Target, a DUF302 domain-containing protein from unclassified Limnobacter (possibly a single domain of it): MNASYIDEMVSKSLAGERSVYVGHVPDPECYVQSIRQSFLNKRIEPALRTVIIEPHIVRLVDLPTGTHMVYFVTEDDPLSVFYDPSSESFGAAWGPDEITGQYVDLGFRSDDVLAMAAA

Starting nanobody (VHH): EVQLVESGGGLVQAGESLRLSCAASGSISSIYIMGWYRQPPGKQREGVAAISSEGHTIYAESVKGRFAISKANAKNTVYLQMNSLRPEDTAVYYCKVYTRRGPYWGQGTQVTVSS

Predicted starting complex, target first:
Amino acid sequence: MNASYIDEMVSKSLAGERSVYVGHVPDPECYVQSIRQSFLNKRIEPALRTVIIEPHIVRLVDLPTGTHMVYFVTEDDPLSVFYDPSSESFGAAWGPDEITGQYVDLGFRSDDVLAMAAA
Amino acid sequence: EVQLVESGGGLVQAGESLRLSCAASGSISSIYIMGWYRQPPGKQREGVAAISSEGHTIYAESVKGRFAISKANAKNTVYLQMNSLRPEDTAVYYCKVYTRRGPYWGQGTQVTVSS
């Protein structure tokens, strides 16, 4: 897996069908275009980073707090978009934490990169 | 310490709507993400929607166009408007917040959608 492959996946997703939620906005096309422009302004060369998976009190008590590596395709505070090779899809991470510098995987995935970038 | 109280769950027919609420209390000054996660029967917990303190929203592909997350300007309350509900939306819905001290989960509220 290399940066040019991931960059190709981003470009293919940008050219594909949208699944961004538009709600009751007056002009859905304008709204989606604003999300696209915001994403493009924040787009970076793919960067391998560690994100944290946190346990939750109901389901994952028997799974330890874990980490995994993903390729960030935007870098922003507080939300960044990444490509996850294990699911072959895009996700979102919150961070960096003001104290630890860590990023948290929010657990969302989509083939539409813009669905991870905005709402 | 943060405490979360979900409400608004229940039993509805397919095609109907529900609105979930989650009120946060306690040491809430550093909440930066609020969101909804759900656990369908016999399945792993999955993300539904999240909203940042600045209003950025993220949705799972399966709920796009049907669900809307929002937060109150009175702060520390997040809502999930669930429209066009389907039997596969049946799950325990959990509120989650992210703070500098880590995540906090609510107790969950059952949503059951019958066909």
């Amino acid at each position: 897996m290399n940066a040019s492959y991931i960059d190709e996946m981003v470009s293919k997703s940008l050219a594909g069908e949208r699944s961004v939620y538009v709600g009751h906005v007056p002009d859905p096309e304008c709204y989606v275009q604003s999300i696209r422009q915001s994403f493009l302004n924040k787009r970076i060369e793919p960067a391998l980073r560690t994100v944290i998976i946190e346990p939750h009190i109901v389901r994952l008590v028997d799974l330890p707090t874990g980490t995994h590596m993903v390729y960030f395709v935007t870098e922003d505070d507080p939300l960044s978009v990444f490509y996850d090779p294990s699911s072959e899809s895009f996700g979102a991470a919150w961070g960096p934490d003001e104290i630890t510098g860590q990023y948290v995987d929010l657990g969302f995935r989509s083939d539409d990169v813009l669905a991870m970038a905005a709402a | 310490e943060v405490q979360l109280v979900e409400s608004g769950g229940g039993l509805v027919q397919a095609g109907e709507s529900l609105r979930l609420s989650c009120a946060a209390s306690g040491s809430i000054s550093s909440i930066y993400i609020m969101g909804w996660y759900r656990q369908p029967p016999g399945k792993q917990r999955e993300g539904v929607a999240a909203i940042s303190s600045e209003g950025h929203t993220i949705y799972a592909e399966s709920v796009k166009g049907r669900f809307a997350i929002s937060k109150a300007n009175a702060k520390n309350t997040v809502y999930l408007q669930m429209n066009s509900l389907r039997p596969e939306d049946t799950a325990v819905y959990y509120c989650k917040v992210y703070t500098r001290r880590g995540p906090y989960w609510g107790q969950g509220t059952q949503v059951t959608v019958s066909s």

The site centred on a hydrophobic surface formed by target L79, W94, L106, F108 and M116, covered by binder Y32 and I33 (CDR1), A50 and I58 (CDR2), and Y98 (CDR3). Around it, binder framework residues Y37, R45, E61 and K64 made hydrogen bonds. Numbering is sequential along each chain, not by an antibody scheme, and all mutations are the binder's. The structures and binding effects described here, however plausible, were computed rather than measured.

## Variant 1

A50Y/I58V/Y59V was predicted to weaken binding relative to the starting design, the first incumbent. In CDR2, A50 had rested on target F108, I58 on F108 and M116, and Y59 on Y21. The variant could not be placed reliably. Tyrosine may have crowded F108, or the valines may have covered too little surface.

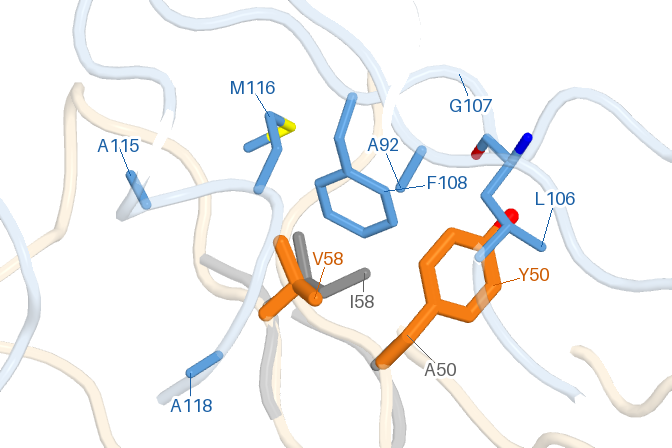
I58V and A50Y laid onto the earlier pose near target F108 and M116, with old side chains gray, new ones orange and target residues blue. Only one of the repeated predictions is pictured each time, with dashes for its possible hydrogen bonds; only those that persist from model to model count as bonds in the text.

## Variant 2

I58E/Y59W/Y98K was expected to reduce affinity. It altered the residues lying against target F108 and M116, Y21, and L106, respectively, and gave no dependable pose. Placing charges at two hydrophobic contacts was a plausible cost, since charged groups resist losing their water.

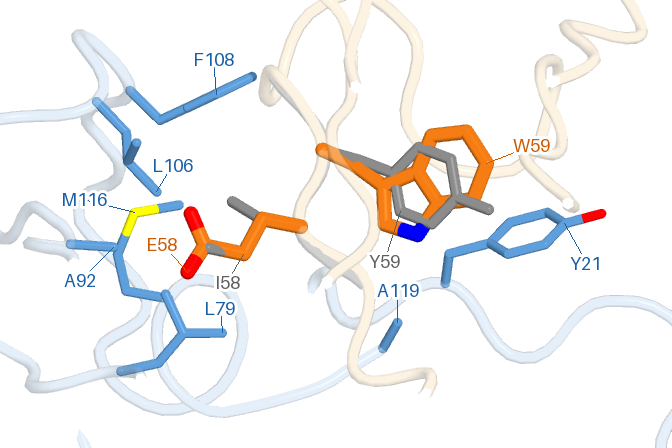
I58E and Y59W superimposed on the earlier pose, with target Y21, F108 and M116.

## Variant 3

Binding was predicted to be impaired by I33L/T57S/I58Y. I33 had contacted target L79, T57 had hydrogen-bonded to the backbone of target A119, and I58 had sat against target F108 and M116. The new arrangement was uncertain, although tyrosine may have been too bulky at position 58.

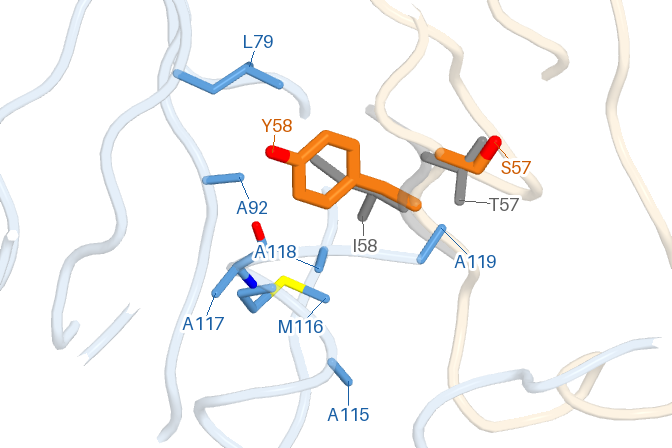
I58Y and T57S laid onto the earlier pose beside target M116, A118 and A119.

## Variant 4

Y98F/R101K, in CDR3, was expected to leave affinity about the same and was not kept. F98 retained the contact with target L106 and also reached V104, suggesting that the tyrosine hydroxyl was dispensable. Neither residue at 101 engaged the target steadily. Elsewhere, binder E61 gained a hydrogen bond to target S19, while binder W105 left target I57.

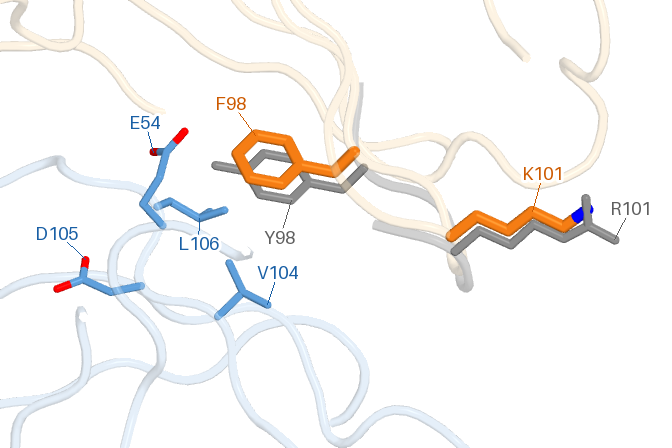
Y98F and R101K with target V104 and L106.

## Variant 5

No appreciable change in binding was predicted for E54G, and the incumbent stood. This CDR2 position made no lasting contact as either glutamate or glycine. Binder K64 gained a hydrogen bond to the backbone of target S19, and binder I58 lost contact with target M116.

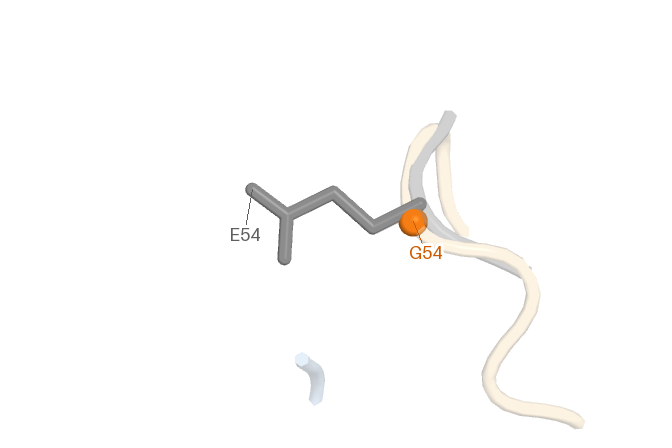
E54G, with the old binder laid onto the new pose and no target residue near enough to draw.

## Variant 6

T57S/Y59Q was predicted to have little effect on binding and was set aside. S57 lost threonine's hydrogen bonds to target A119 and only grazed Y21 and A118. Q59 still lay against target Y21, while binder K64 lost a hydrogen bond to target S19. Neither the bonds at 57 nor the ring at 59 therefore seemed essential.

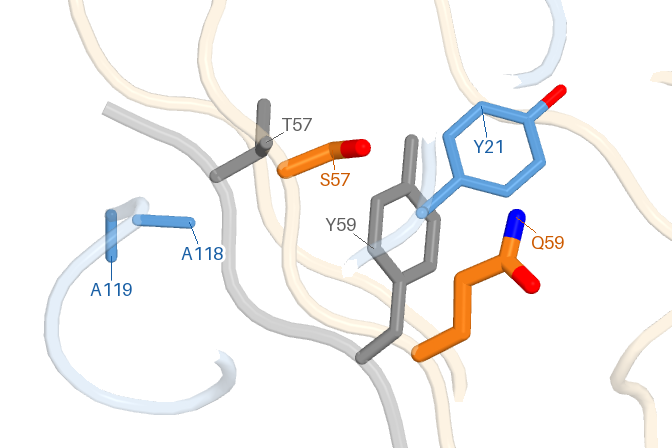
T57S and Y59Q beside target Y21, A118 and A119.

## Variant 7

With Y32I/R100N, expected affinity was essentially unchanged, and the incumbent remained. Residue 32 moved from target W94 to P78, another nonpolar surface. In CDR3, N100 gave up arginine's salt bridge to target E98 and found no steady partner, so that bridge may have contributed little.

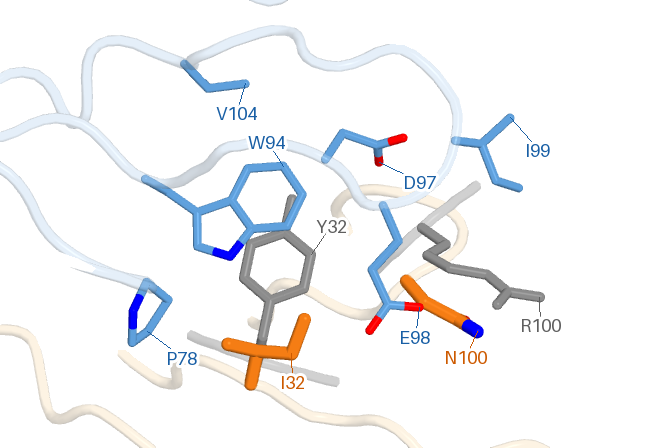
Y32I and R100N near target P78, W94 and E98.

## Variant 8

Y32I/R100F was predicted to impair binding. Y32 had touched target W94 and R100 had paired with target E98, but the new contacts could not be trusted. Only residue 100 differed from variant 7, which implicated phenylalanine. A hydrophobic ring probably suited this acidic edge less well than a polar side chain.

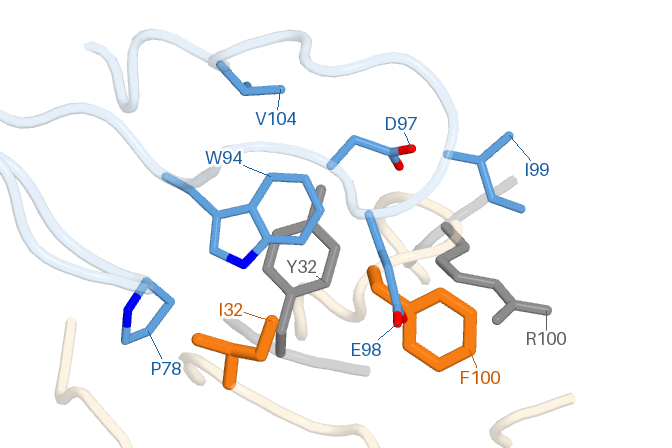
Y32I and R100F near target W94, D97 and E98.

## Variant 9

Y32M/I58Y was expected to reduce affinity. The original residues had covered target W94 and the F108/M116 patch, respectively, and the variant had no reliable pose. The result echoed variant 3 and fitted a poor tolerance for tyrosine at 58, though neither variant isolated that mutation.

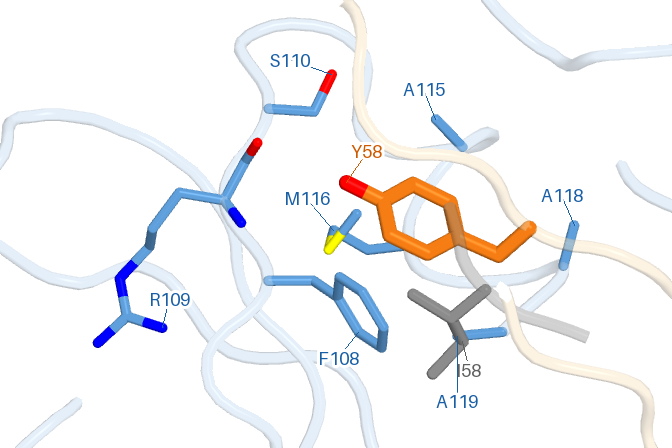
I58Y among target F108, A115 and M116.

## Variant 10

Weaker binding was predicted for Y32W/T57R/R100L. The replaced residues had engaged target W94, A119 and E98, respectively, and their successors could not be positioned with confidence. Leucine again put a hydrophobic group at the acidic edge, but added bulk at 32 or 57 could equally have been responsible.

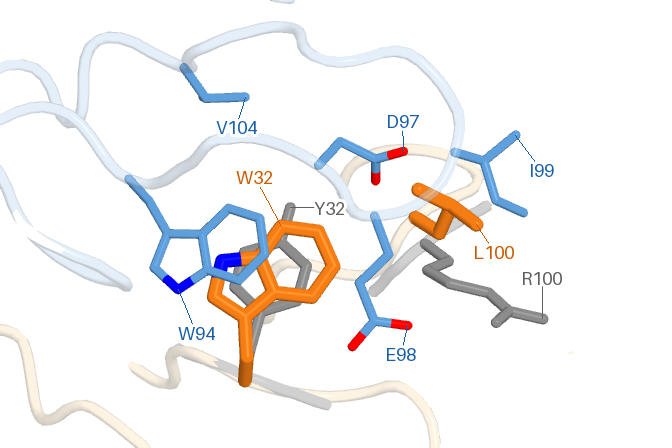
Y32W and R100L overlaid on the earlier pose, with target W94, D97 and E98.

## Variant 11

I33Y/I58M/Y98R was predicted to weaken binding. All three positions had faced the hydrophobic centre, at target L79, F108 and M116, and L106. No credible pose emerged. As in variant 2, a positive charge replaced the ring against L106, a possible penalty that could not be separated from the other changes.

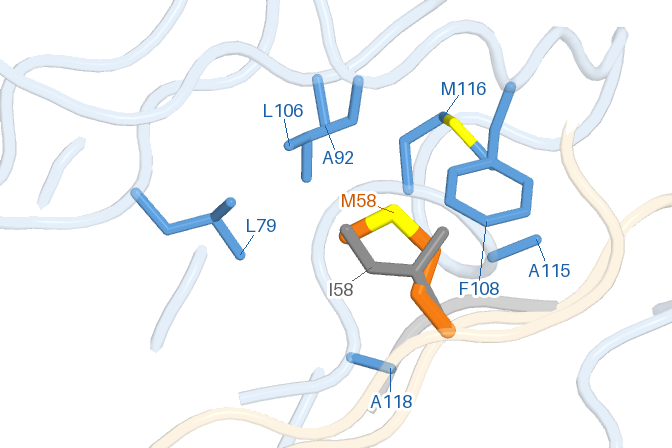
I58M with target L106, F108 and M116.

## Variant 12

H56G/T99S was predicted to improve binding and became the incumbent. Neither binder H56 (CDR2) nor T99 (CDR3) had made steady contact. G56 now brushed target Y31, A118 and A119, and S99 brushed target W94. Binder S52 also settled against target A119, and K64 gained a hydrogen bond to the backbone of target S19. Removing the histidine may have let CDR2 approach more closely, although the two mutations were not tested apart.

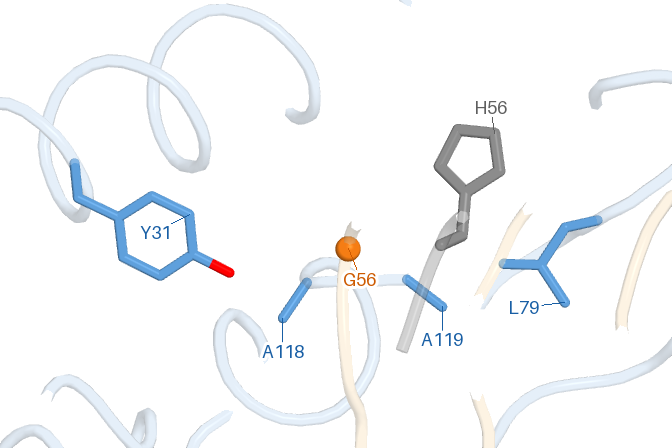
H56G beside target Y31, A118 and A119.

## Variant 13

I33L/G56L/Y59S was expected to reduce affinity sharply. In the incumbent, I33 lay against target W94, G56 skimmed target Y31, A118 and A119, and Y59 met target Y21. The variant's placement was unreliable. Leucine may not have fitted where glycine had, and serine may have been too short to reach Y21.

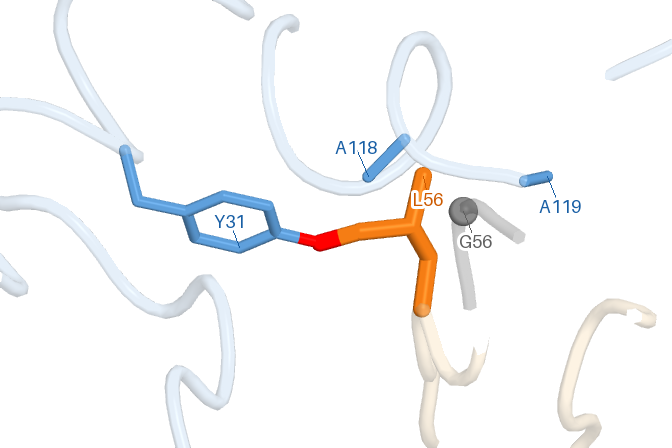
G56L with target Y31, A118 and A119.

## Variant 14

I28T/Y32K/I33L, all in CDR1, was expected to enhance affinity and was carried forward. Whereas I33 had contacted only target W94, L33 reached L79, W94 and L106. Y32 had by then rested on target P78, whereas K32 lay against W94, presumably through its aliphatic stem. Position 28 made no steady contact in either form. Leucine, which branches farther from the backbone than isoleucine, may have filled this surface better. If so, the accompanying mutations had masked any benefit in variants 3 and 13.

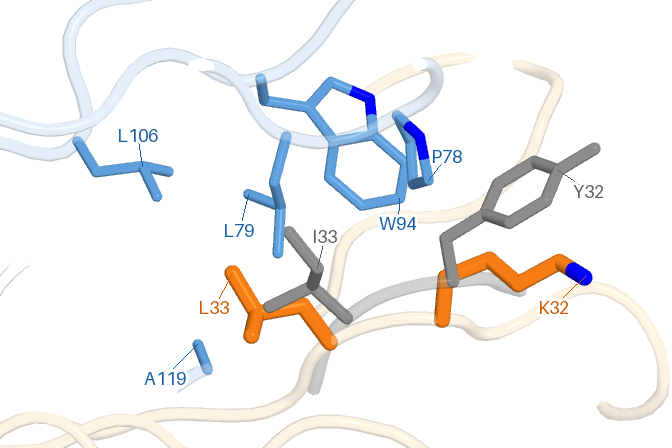
I33L and Y32K with target P78, L79, W94 and L106.

## Variant 15

L33I/S52N was predicted to impair binding. Restored to isoleucine, residue 33 kept target W94 but lost L79 and L106, and binder K32 also left W94. In CDR2, N52 turned a faint contact with target A119 into close packing and a hydrogen bond to its backbone. That bond apparently did not offset the lost hydrophobic coverage, consistent with a preference for leucine at 33.

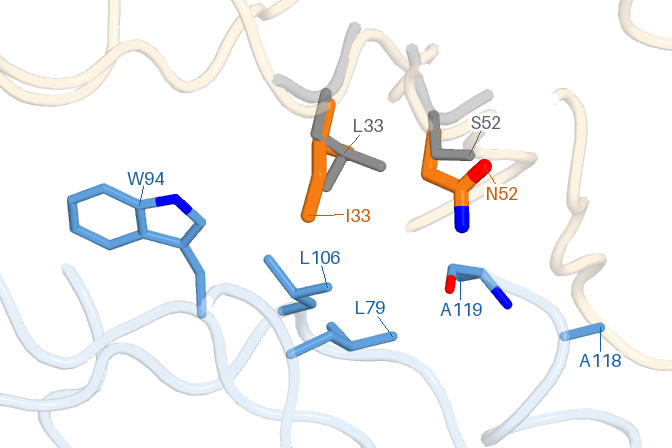
L33I and S52N near target L79, W94, L106 and A119.

## Variant 16

The single mutation S99W was expected to reduce affinity. Serine and tryptophan alike made only marginal contact with target W94, so the larger ring added no packing. The contacts did not explain the decline.

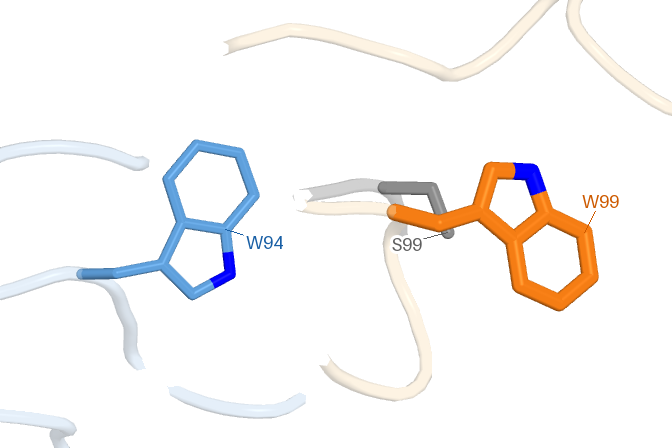
S99W beside target W94.

## Variant 17

P103L was predicted to strengthen binding greatly and gave the new incumbent. In CDR3, proline had merely grazed target E54, whereas leucine lay against target W94 and V104. Binder L33 ceased to contact W94. As the only mutation, P103L accounted for the gain, most likely by burying hydrophobic surface that proline could not reach. Releasing proline's backbone constraint may also have helped.

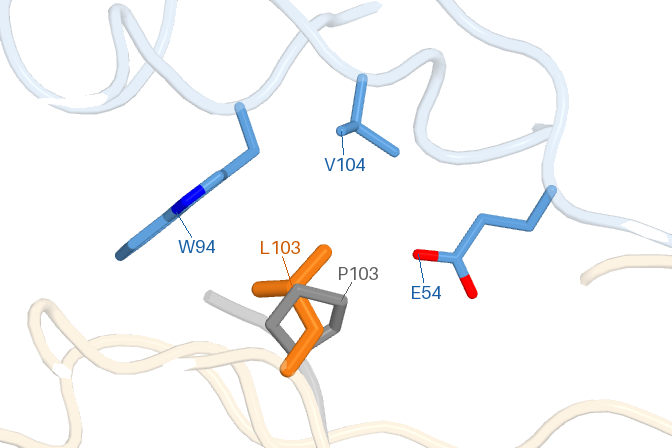
P103L with target E54, W94 and V104.

## Variant 18

G56M/Y98I was predicted to weaken binding severely and was discarded. M56 pressed against target I35 and A118, replacing glycine's light contacts, while I98 kept tyrosine's partners, target W94 and L106. The pose shifted: the backbone of binder S99 gained a hydrogen bond to target W94, but binder K32 lost target W94 and binder L33 lost target L79 and L106. Bulk at 56 may have displaced the nanobody, in keeping with variant 13, though losing the ring at 98 could also have mattered.

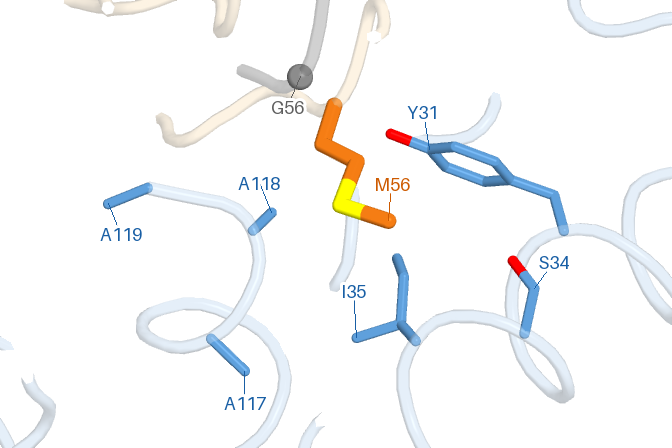
G56M near target Y31, I35 and A118.

## Final design

The best design overall was variant 17: EVQLVESGGGLVQAGESLRLSCAASGSTSSIKLMGWYRQPPGKQREGVAAISSEGGTIYAESVKGRFAISKANAKNTVYLQMNSLRPEDTAVYYCKVYSRRGLYWGQGTQVTVSS

It carried I28T/Y32K/I33L/H56G/T99S/P103L and was predicted to bind far more strongly than the starting nanobody, through a confidently modelled interface.

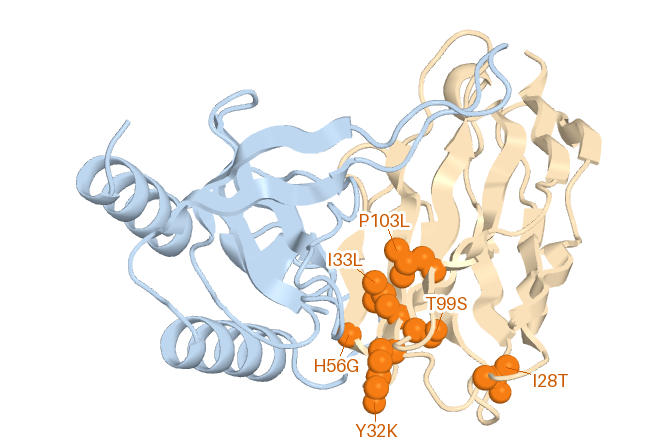
The final complex, with the target pale blue, the binder pale orange and side chains that differ from the start as orange spheres.

The predictions favored nonpolar coverage of the target's hydrophobic centre. Binder L33 covered target L79 and L106, Y98 covered W94 and L106, and L103, the clearest single gain, covered W94 and V104. Phenylalanine also appeared acceptable at 98. Binder K32 lay against target P78 and W94, while A50 and I58 held target F108. Next to the target's C-terminal residues, the favored designs had glycine at binder position 56, with S52 hydrogen-bonded to the backbone of target A119 in the final model.

Polar side chains suited the perimeter. Binder Y37 hydrogen-bonded to the backbone of target L106, E61 to target S19 and S110, and K64 to target S19. Binder K96 and R100 formed salt bridges with target E54 and D77, respectively. Tyrosine or glutamine served at binder position 59, against target Y21.

The predictions disfavored tryptophan at binder position 99 and hydrophobic residues at 100. They also went against every variant that replaced I58, put a charged or aliphatic residue at 98, or enlarged G56, although those mutations were seen only in combination with others.